Biochemist: A tyrosine on a helix draws my eye at this site, because it can both stack against a binder and hydrogen-bond to it. The target is a phasin from Insolitispirillum peregrinum, one of a family of proteins associated with bacterial polyester storage granules.
Target sequence: MSDIDLQDLSKAELIALIQRNIPFFRPTHLLEVRINTLERKATAAFDAYVCASKRSRDAAQPLQQAWAAFRSEGSPAALETATKKQLEWDTAHTEANKHYAQYTRLENAAHQLRTKLLTL
Starting nanobody: QVQLQESGGGLVQAGGSLRLSCAASGSTSGINFMGWYRQAPGKQRELVAHSIDEDLLNYADSVKGRFTISRDNAKNTVYLQMNSLKPEDTAVYYCNAIQRRSSGLYRPYWGQGTQVTVSS

Predicted structure:
């Protein structure tokens, strides 16, 4: 088999490559690689959560001001502006929650593997 | 190593108030995130509120307007003021902190939890 690019190998071919090199691989090494991958993905999700949280915070004062204007004026134009600002805040808030949920899933998965690693 | 100590839980009648506190101690450098989660019997742990720095606040929809999170960064302490408590707020409340390690990865820490019981 030609080893031109590991991305082109099937799962079975990757397993065969690892098996040929078994004297240099240990079960703990494979778990450590998986844990590291999960931790890097969890970090990216948390950074995305912080970014979306900053957008939500930045939307909060304009939203508050738009609703105050509507309560004072009562005009259709003020209502339209407040509704638009509410959607902008809701969107950022929803994105933040999505990223945090992904962070939690990935972190829990990494934690479970670290617990398993301690038993080996 | 970070240790989290919670206090302020207890039994309260519906409509009442409680204030939870959580102090972080140990190697607290890099802790920018602190918050509160809760877990009712038979349910998954859910977000209640958290703070990134002093001004990035996030609340669960079910507690918005009733609960207020605040921080004292000099003491590495987070507070949760819980007003207008309802029986559905009954849960074990967990303090959470997330530390950015020198490796660039985030590490979560959890307290042991404090029971909040709201009687009707």
Numbering runs straight along each chain. That tyrosine is the target's Y100. What surrounds it?

Structural biologist: Helical residues including F46, Y49, Y103 and T104, with charged D47, R57 and E107 nearby. In the starting model, the binder's F33, Y37 and H50 meet Y100, R100 forms a salt bridge with D47, and L56 lies against S53, K54 and R57. Nothing here was tested at the bench: the structures and the effects on binding are all a model's predictions.

Biochemist: Start in CDR2, where the binder's I52 rests on the target's Y49. What does I52K do?

Structural biologist: The mutant underperforms the parent in silico, so the starting design stays the parent. I52 offers Y49 a nonpolar surface, whereas the model can't place K52 with any confidence. A likely reason is that a charged lysine suits that spot poorly.

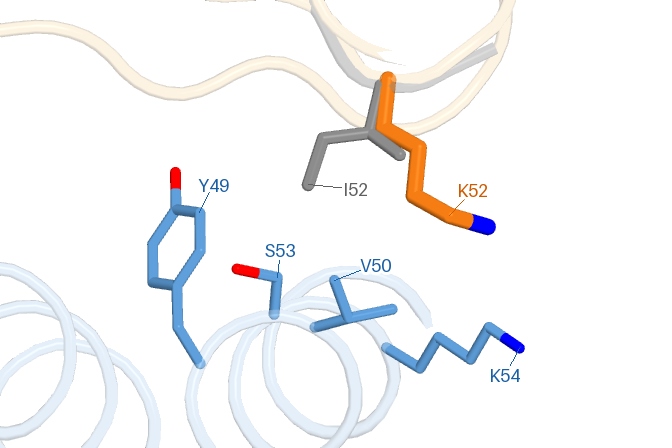
Close-up of I52K laid onto the parent's pose, with the old side chain gray, the new one orange, and the target's Y49, V50, S53 and K54 blue. In every panel, a dashed line is a polar contact in that particular model; only those that persist from model to model count as bonds in the text.

Biochemist: Next, CDR3. The binder's P108 lies against the target's E107. What about P108R?

Structural biologist: It comes out ahead in the prediction and becomes the parent. R108 still packs against E107 and adds a hydrogen bond to N108. Proline's side chain can't hydrogen-bond, so the longer, polar arginine probably gains from reaching a neighbor.

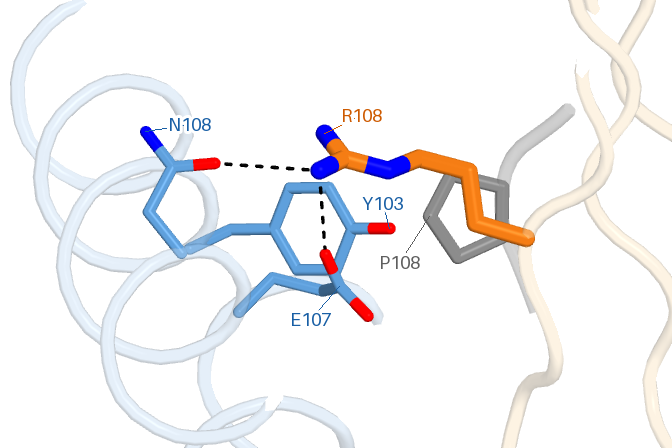
Close-up of P108R, with the target's Y103, E107 and N108.

Biochemist: Two CDR3 neighbors change together now: L105Y and Y106P. L105 packs on the target's E39 and R40, while Y106 packs on T43 and F46 and hydrogen-bonds to D47.

Structural biologist: Predicted affinity is higher, and both substitutions are carried forward. Y105 keeps E39 but not R40. P106 gives up the D47 hydrogen bond, keeps T43 and F46, and adds Y103, through packing and a backbone hydrogen bond. Elsewhere, R100 now packs on F46, and R108 trades N108 for hydrogen bonds to Y100 and T104. P106's extra nonpolar contact may help, but the pair can't be separated.

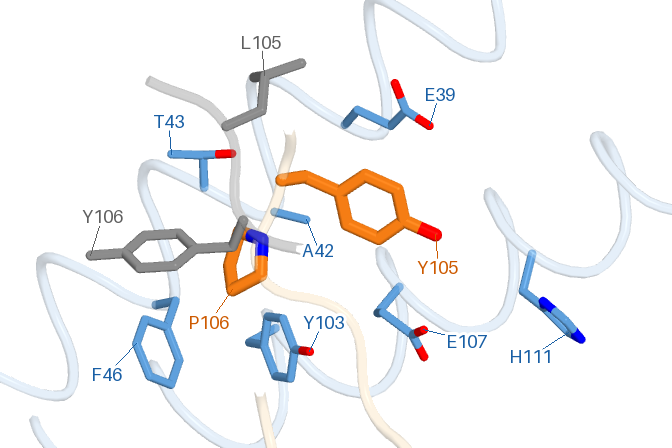
Close-up of L105Y and Y106P, with the target's E39, A42, T43, F46, Y103, E107 and H111.

Biochemist: Back in CDR2, what happens with E54D, which shortens an acidic side chain?

Structural biologist: The substitution is predicted to be harmless, with no real change, and the parent stays as it was. Neither E54 nor D54 has a steady contact with the target, and the charge is the same, so a flat result is unsurprising.

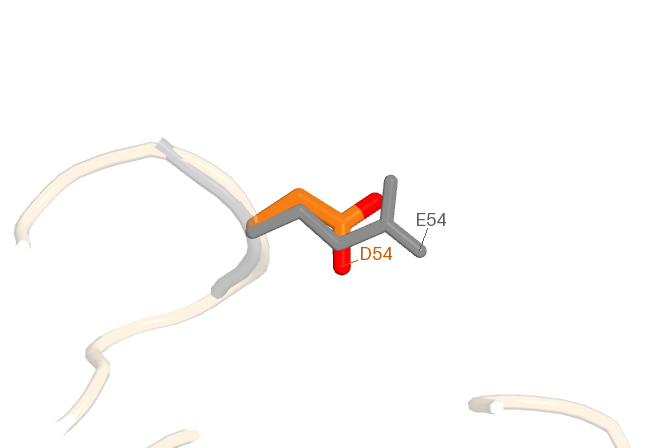
Close-up of E54D, with no target residue close enough to be drawn.

Biochemist: R108 now hydrogen-bonds to the target's Y100 and T104, packs on Y100 and E107, and makes backbone hydrogen bonds to Y103 and E107. How does R108N fare?

Structural biologist: It is predicted to be very harmful, and the parent is kept. The model no longer settles on a reliable placement for N108, so there are no new contacts to compare. Asparagine is polar but much shorter than arginine, and probably can't reach the same partners.

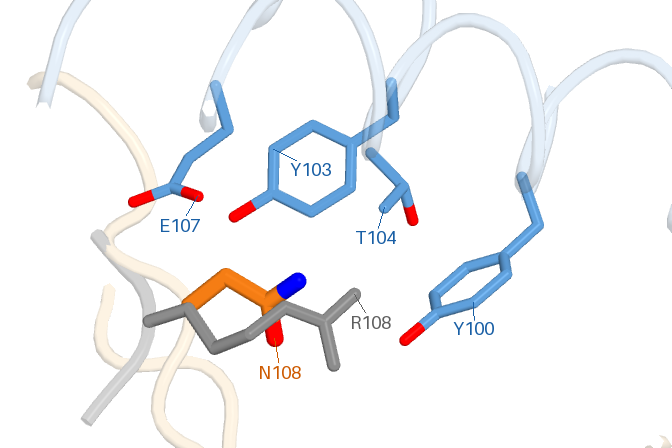
Close-up of R108N, with the target's Y100, Y103, T104 and E107.

Biochemist: Same position, another side chain: R108Q, paired with S29F in CDR1. S29 has no steady contact with the target.

Structural biologist: This mutant outperforms the parent in silico and replaces it. Q108 keeps the backbone hydrogen bond to Y103, while its side chain hydrogen-bonds to E107 and to the backbone of T104. It also packs on Y103, T104 and E107. F29 still touches nothing steadily. Around them, F33 shifts from Y49 and Y100 to F46, and Y37's hydrogen bond moves from Y100 to T104. Glutamine, being long and polar, can plausibly do this work without a charge, though F29's share is unknown.

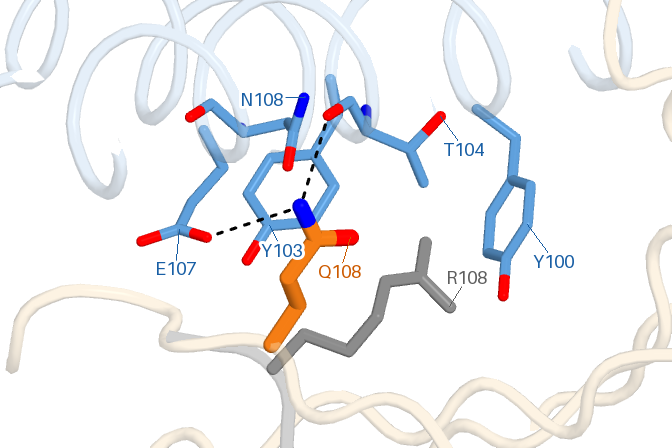
Close-up of R108Q, with the target's Y100, Y103, T104, E107 and N108.

Biochemist: Now Y105L with Q108K. Y105 packs on the target's E39 and E107 and hydrogen-bonds to E107.

Structural biologist: Predicted affinity is much lower, so the parent holds its place. Neither L105 nor K108 gets a dependable position in the model. Leucine can't replace the tyrosine's side-chain hydrogen bond, which may be part of the cost, but the result doesn't divide the blame.

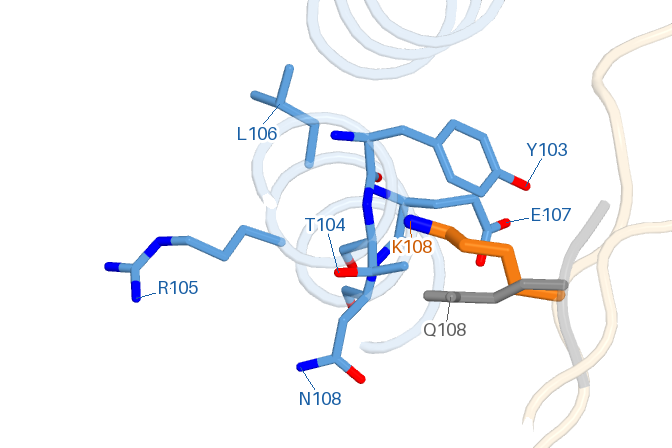
Close-up of Q108K laid onto the parent's pose, with the target's Y103, T104, R105, L106, E107 and N108.

Biochemist: In CDR1, F33 packs on the target's F46. What if F33V is combined with E54D?

Structural biologist: The pair comes out ahead in the prediction and becomes the parent. V33 touches F46, Y49 and Y100, and L56 gains S53. D54 again has no steady contact. Since E54D alone made no difference in an earlier parent, F33V is the likelier source of the gain; perhaps the smaller nonpolar side chain fits better among those aromatic rings.

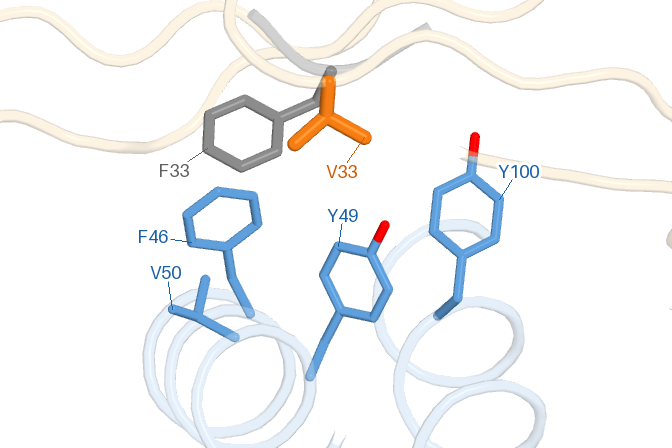
Close-up of F33V, with the target's F46, Y49, V50 and Y100.

Biochemist: Next door, N32 has no steady target contact. Try N32E together with Q108R.

Structural biologist: This mutant underperforms in silico, and the parent remains. E32 only grazes F46. R108 forms a salt bridge with E107 and keeps its packing, but loses Q108's hydrogen bonds to Y103 and T104. V33 also lets go of Y49 and Y100, while Y37 hydrogen-bonds to Y100 instead of T104. The salt bridge apparently doesn't make up for the losses, though either substitution could be responsible.

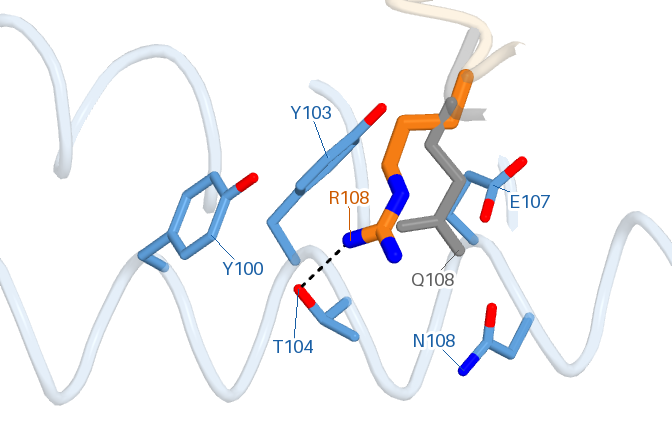
Close-up of Q108R, with the target's Y100, Y103, T104, E107 and N108.

Biochemist: Q108R again, this time with N58Y in CDR2. N58 packs on the target's H93 and hydrogen-bonds to it.

Structural biologist: Predicted affinity is lower, and the parent is unchanged. Y58 still packs on H93 but loses the hydrogen bond. R108 pairs with E107 and hydrogen-bonds to Y100 and T104, without the backbone bond to Y103. V33 loses Y100, and the framework residue L47 loses N97. The loss of polar contact at H93 may matter, but this pair doesn't isolate it.

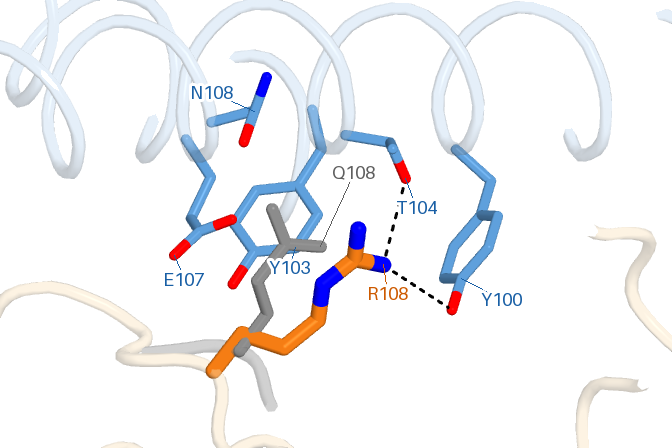
Close-up of Q108R in the mutant that also carries N58Y, with the target's Y100, Y103, T104, E107 and N108.

Biochemist: What about H50Y with I98L? H50 packs on Y49 and Y100 and hydrogen-bonds to Y49 and N97, while I98 packs on F46, Y100 and Y103.

Structural biologist: Together they are predicted to be very harmful, so the parent carries on. The model has no trustworthy position for either new side chain. Tyrosine is bulkier than histidine and may not fit the same space; leucine is a milder change from isoleucine, but it isn't cleared by this result.

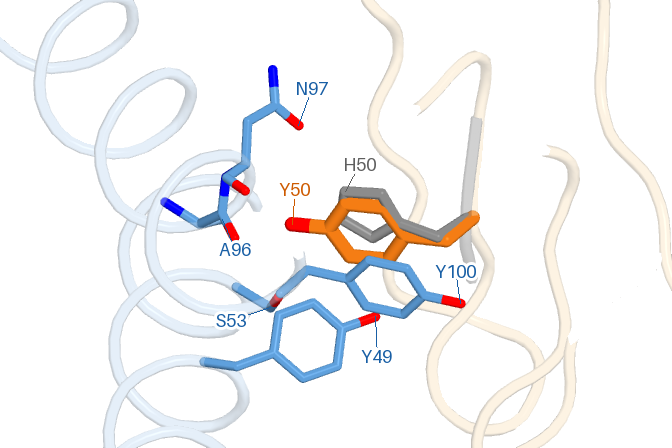
Close-up of H50Y laid onto the parent's pose, with the target's Y49, S53, A96, N97 and Y100.

Biochemist: And two asparagines, L56N and P106N? L56 packs on S53, K54 and R57; P106 sits against T43, F46 and Y103.

Structural biologist: The mutant falls far behind in the prediction, and the parent is retained. Both replacements lack a confident placement. Each swaps a nonpolar side chain for a polar one, which probably weakens the packing, but their separate costs are unknown.

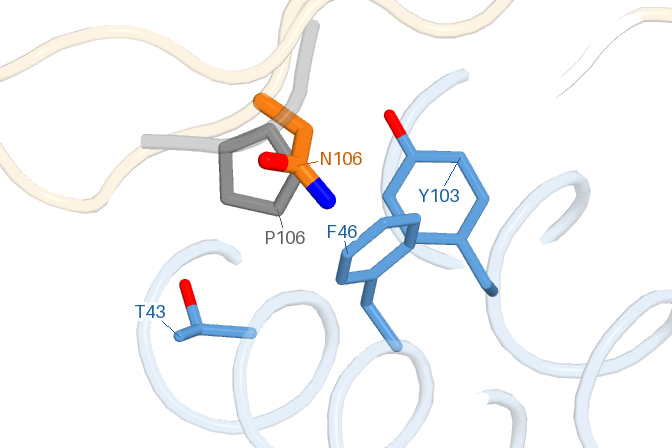
Close-up of P106N laid onto the parent's pose, with the target's T43, F46 and Y103.

Biochemist: R100 packs on the target's F46 and forms a salt bridge with D47. Take R100H with Y105M.

Structural biologist: Predicted affinity drops sharply, and the parent stays. H100 still packs on F46 but loses the salt bridge. M105 keeps Y105's packing on E39 and E107, and the binder's R107 gains a salt bridge with E39. The lost charge pairing at D47 is a plausible cause, though Y105M can't be ruled out.

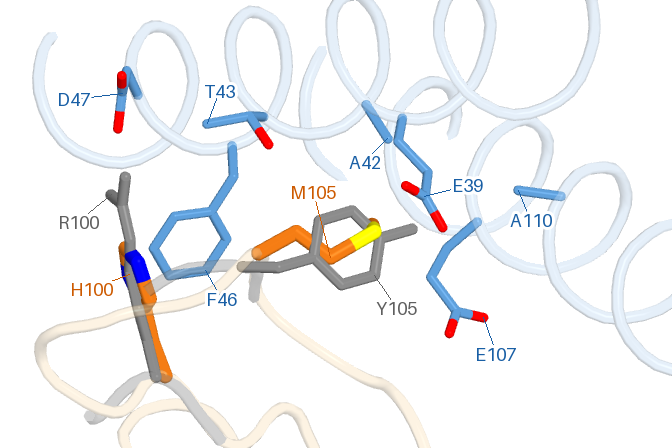
Close-up of R100H and Y105M, with the target's E39, A42, T43, F46, D47, E107 and A110.

Biochemist: Can we see Q108R by itself?

Structural biologist: On its own, it underperforms the parent, which therefore stands. R108 hydrogen-bonds to Y100 and T104 and keeps its packing, but the bonds to E107 and the Y103 backbone link are gone. V33 also loses Y49 and Y100. In this parent, then, glutamine is preferred to arginine, probably because its hydrogen bonds suit the spot better than an added charge. That may also explain some of the loss in the earlier pairs with N32E and N58Y.

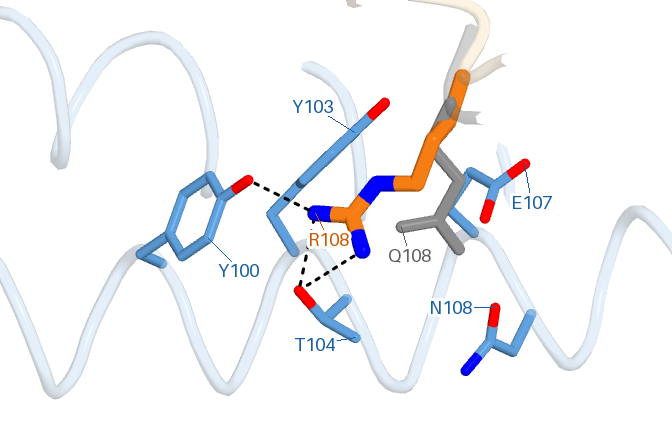
Close-up of Q108R as a single substitution, with the target's Y100, Y103, T104, E107 and N108.

Biochemist: I52 now touches both Y49 and V50. How does I52Y do alongside P106I?

Structural biologist: The pair is predicted to be very harmful, leaving the parent in place. Neither Y52 nor I106 can be placed reliably. Tyrosine is larger and more polar than isoleucine, so it may suit Y49 and V50 less well, but P106I could equally be at fault.

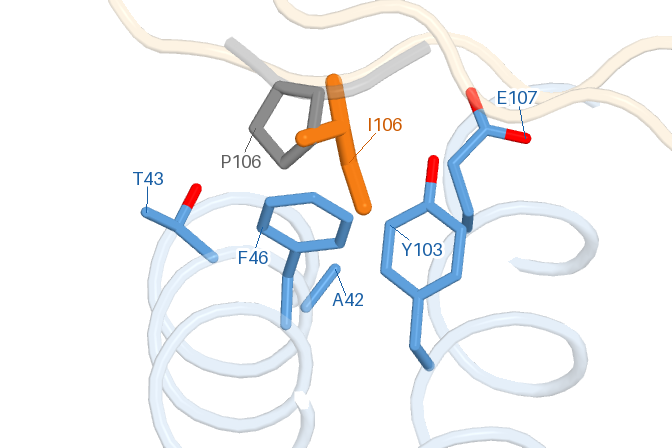
Close-up of P106I laid onto the parent's pose, with the target's A42, T43, F46, Y103 and E107.

Biochemist: And the gentler I52L?

Structural biologist: It is predicted to be harmless, level with the parent, which is kept. L52 packs on Y49 and V50 just as I52 does. L56 loses K54, while Q108 and W110 gain hydrogen bonds to N108. Leucine matches isoleucine in size and polarity, which fits the tie.

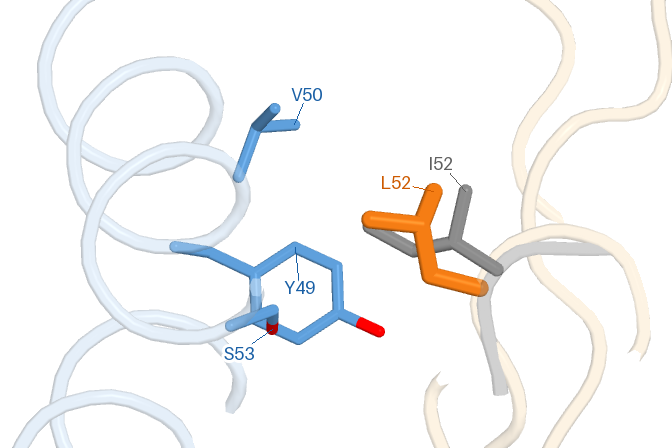
Close-up of I52L, with the target's Y49, V50 and S53.

Biochemist: Then N32E without a partner?

Structural biologist: Predicted affinity is far lower, and the parent remains. E32 gains packing on F46, yet L47 loses N97 and Y59 loses its backbone hydrogen bond to H93. A negative charge against a nonpolar ring is probably unfavorable. Why the loss looks smaller when Q108R is present, the contacts don't explain.

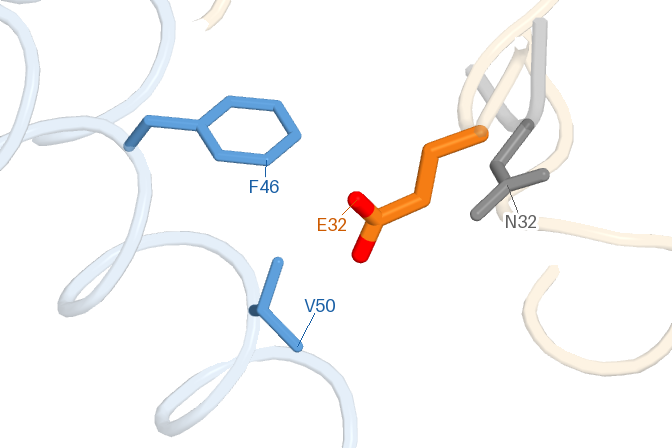
Close-up of N32E, with the target's F46 and V50.

Biochemist: Finally, Y105M with Q108G?

Structural biologist: This mutant falls far behind in silico, and the parent is not replaced. Neither new residue has a confident placement. Glycine has no side chain to make Q108's hydrogen bonds to E107 and the T104 backbone, a likely cost, although Y105M may contribute.

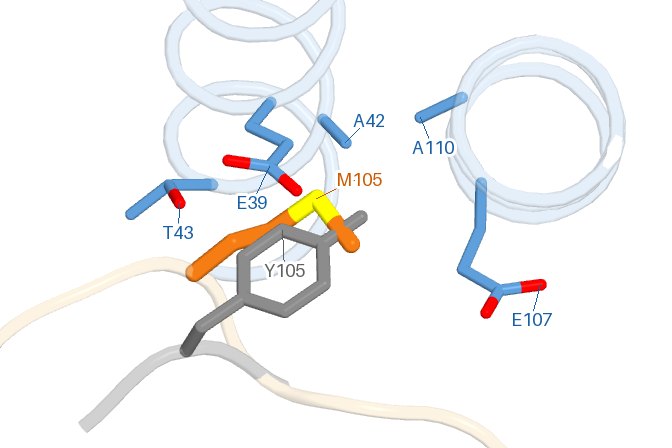
Close-up of Y105M, with the target's E39, A42, T43, E107 and A110.

Biochemist: So which design is best overall?

Structural biologist: The parent that emerged from F33V with E54D. It carries S29F, F33V, E54D, L105Y, Y106P and P108Q relative to the start, and its predicted affinity is far higher than the starting design's.
Best design: QVQLQESGGGLVQAGGSLRLSCAASGSTFGINVMGWYRQAPGKQRELVAHSIDDDLLNYADSVKGRFTISRDNAKNTVYLQMNSLKPEDTAVYYCNAIQRRSSGYPRQYWGQGTQVTVSS

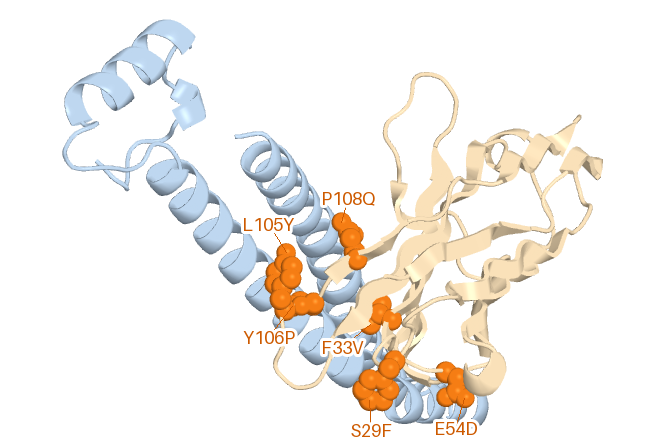
The whole complex, with the target pale blue, the binder pale orange, and the side chains that differ from the start shown as orange spheres.

Biochemist: What does this target want from a binder?

Structural biologist: The predictions favor nonpolar side chains against its aromatic patch. At 33, valine facing F46, Y49 and Y100 looks better than phenylalanine. At 52, isoleucine and leucine are equivalent, while lysine is worse; tyrosine is doubtful, having been tried only with P106I.

At 108, a long polar side chain that can hydrogen-bond around Y103, T104 and E107 is favored: glutamine over arginine, with asparagine to be avoided. Lysine and glycine did badly only in company with changes at 105. Keep Y105 beside E39 and E107, and P106 against T43, F46 and Y103; every departure from either scored far worse, though always alongside another substitution.

Keeping R100 opposite D47, H50 near Y49 and N97, and L56 over S53, K54 and R57 is also sensible, with the same caution about paired changes. Avoid a negative charge at 32, near F46. Position 54 accepts either acid, and the value of F29 remains open.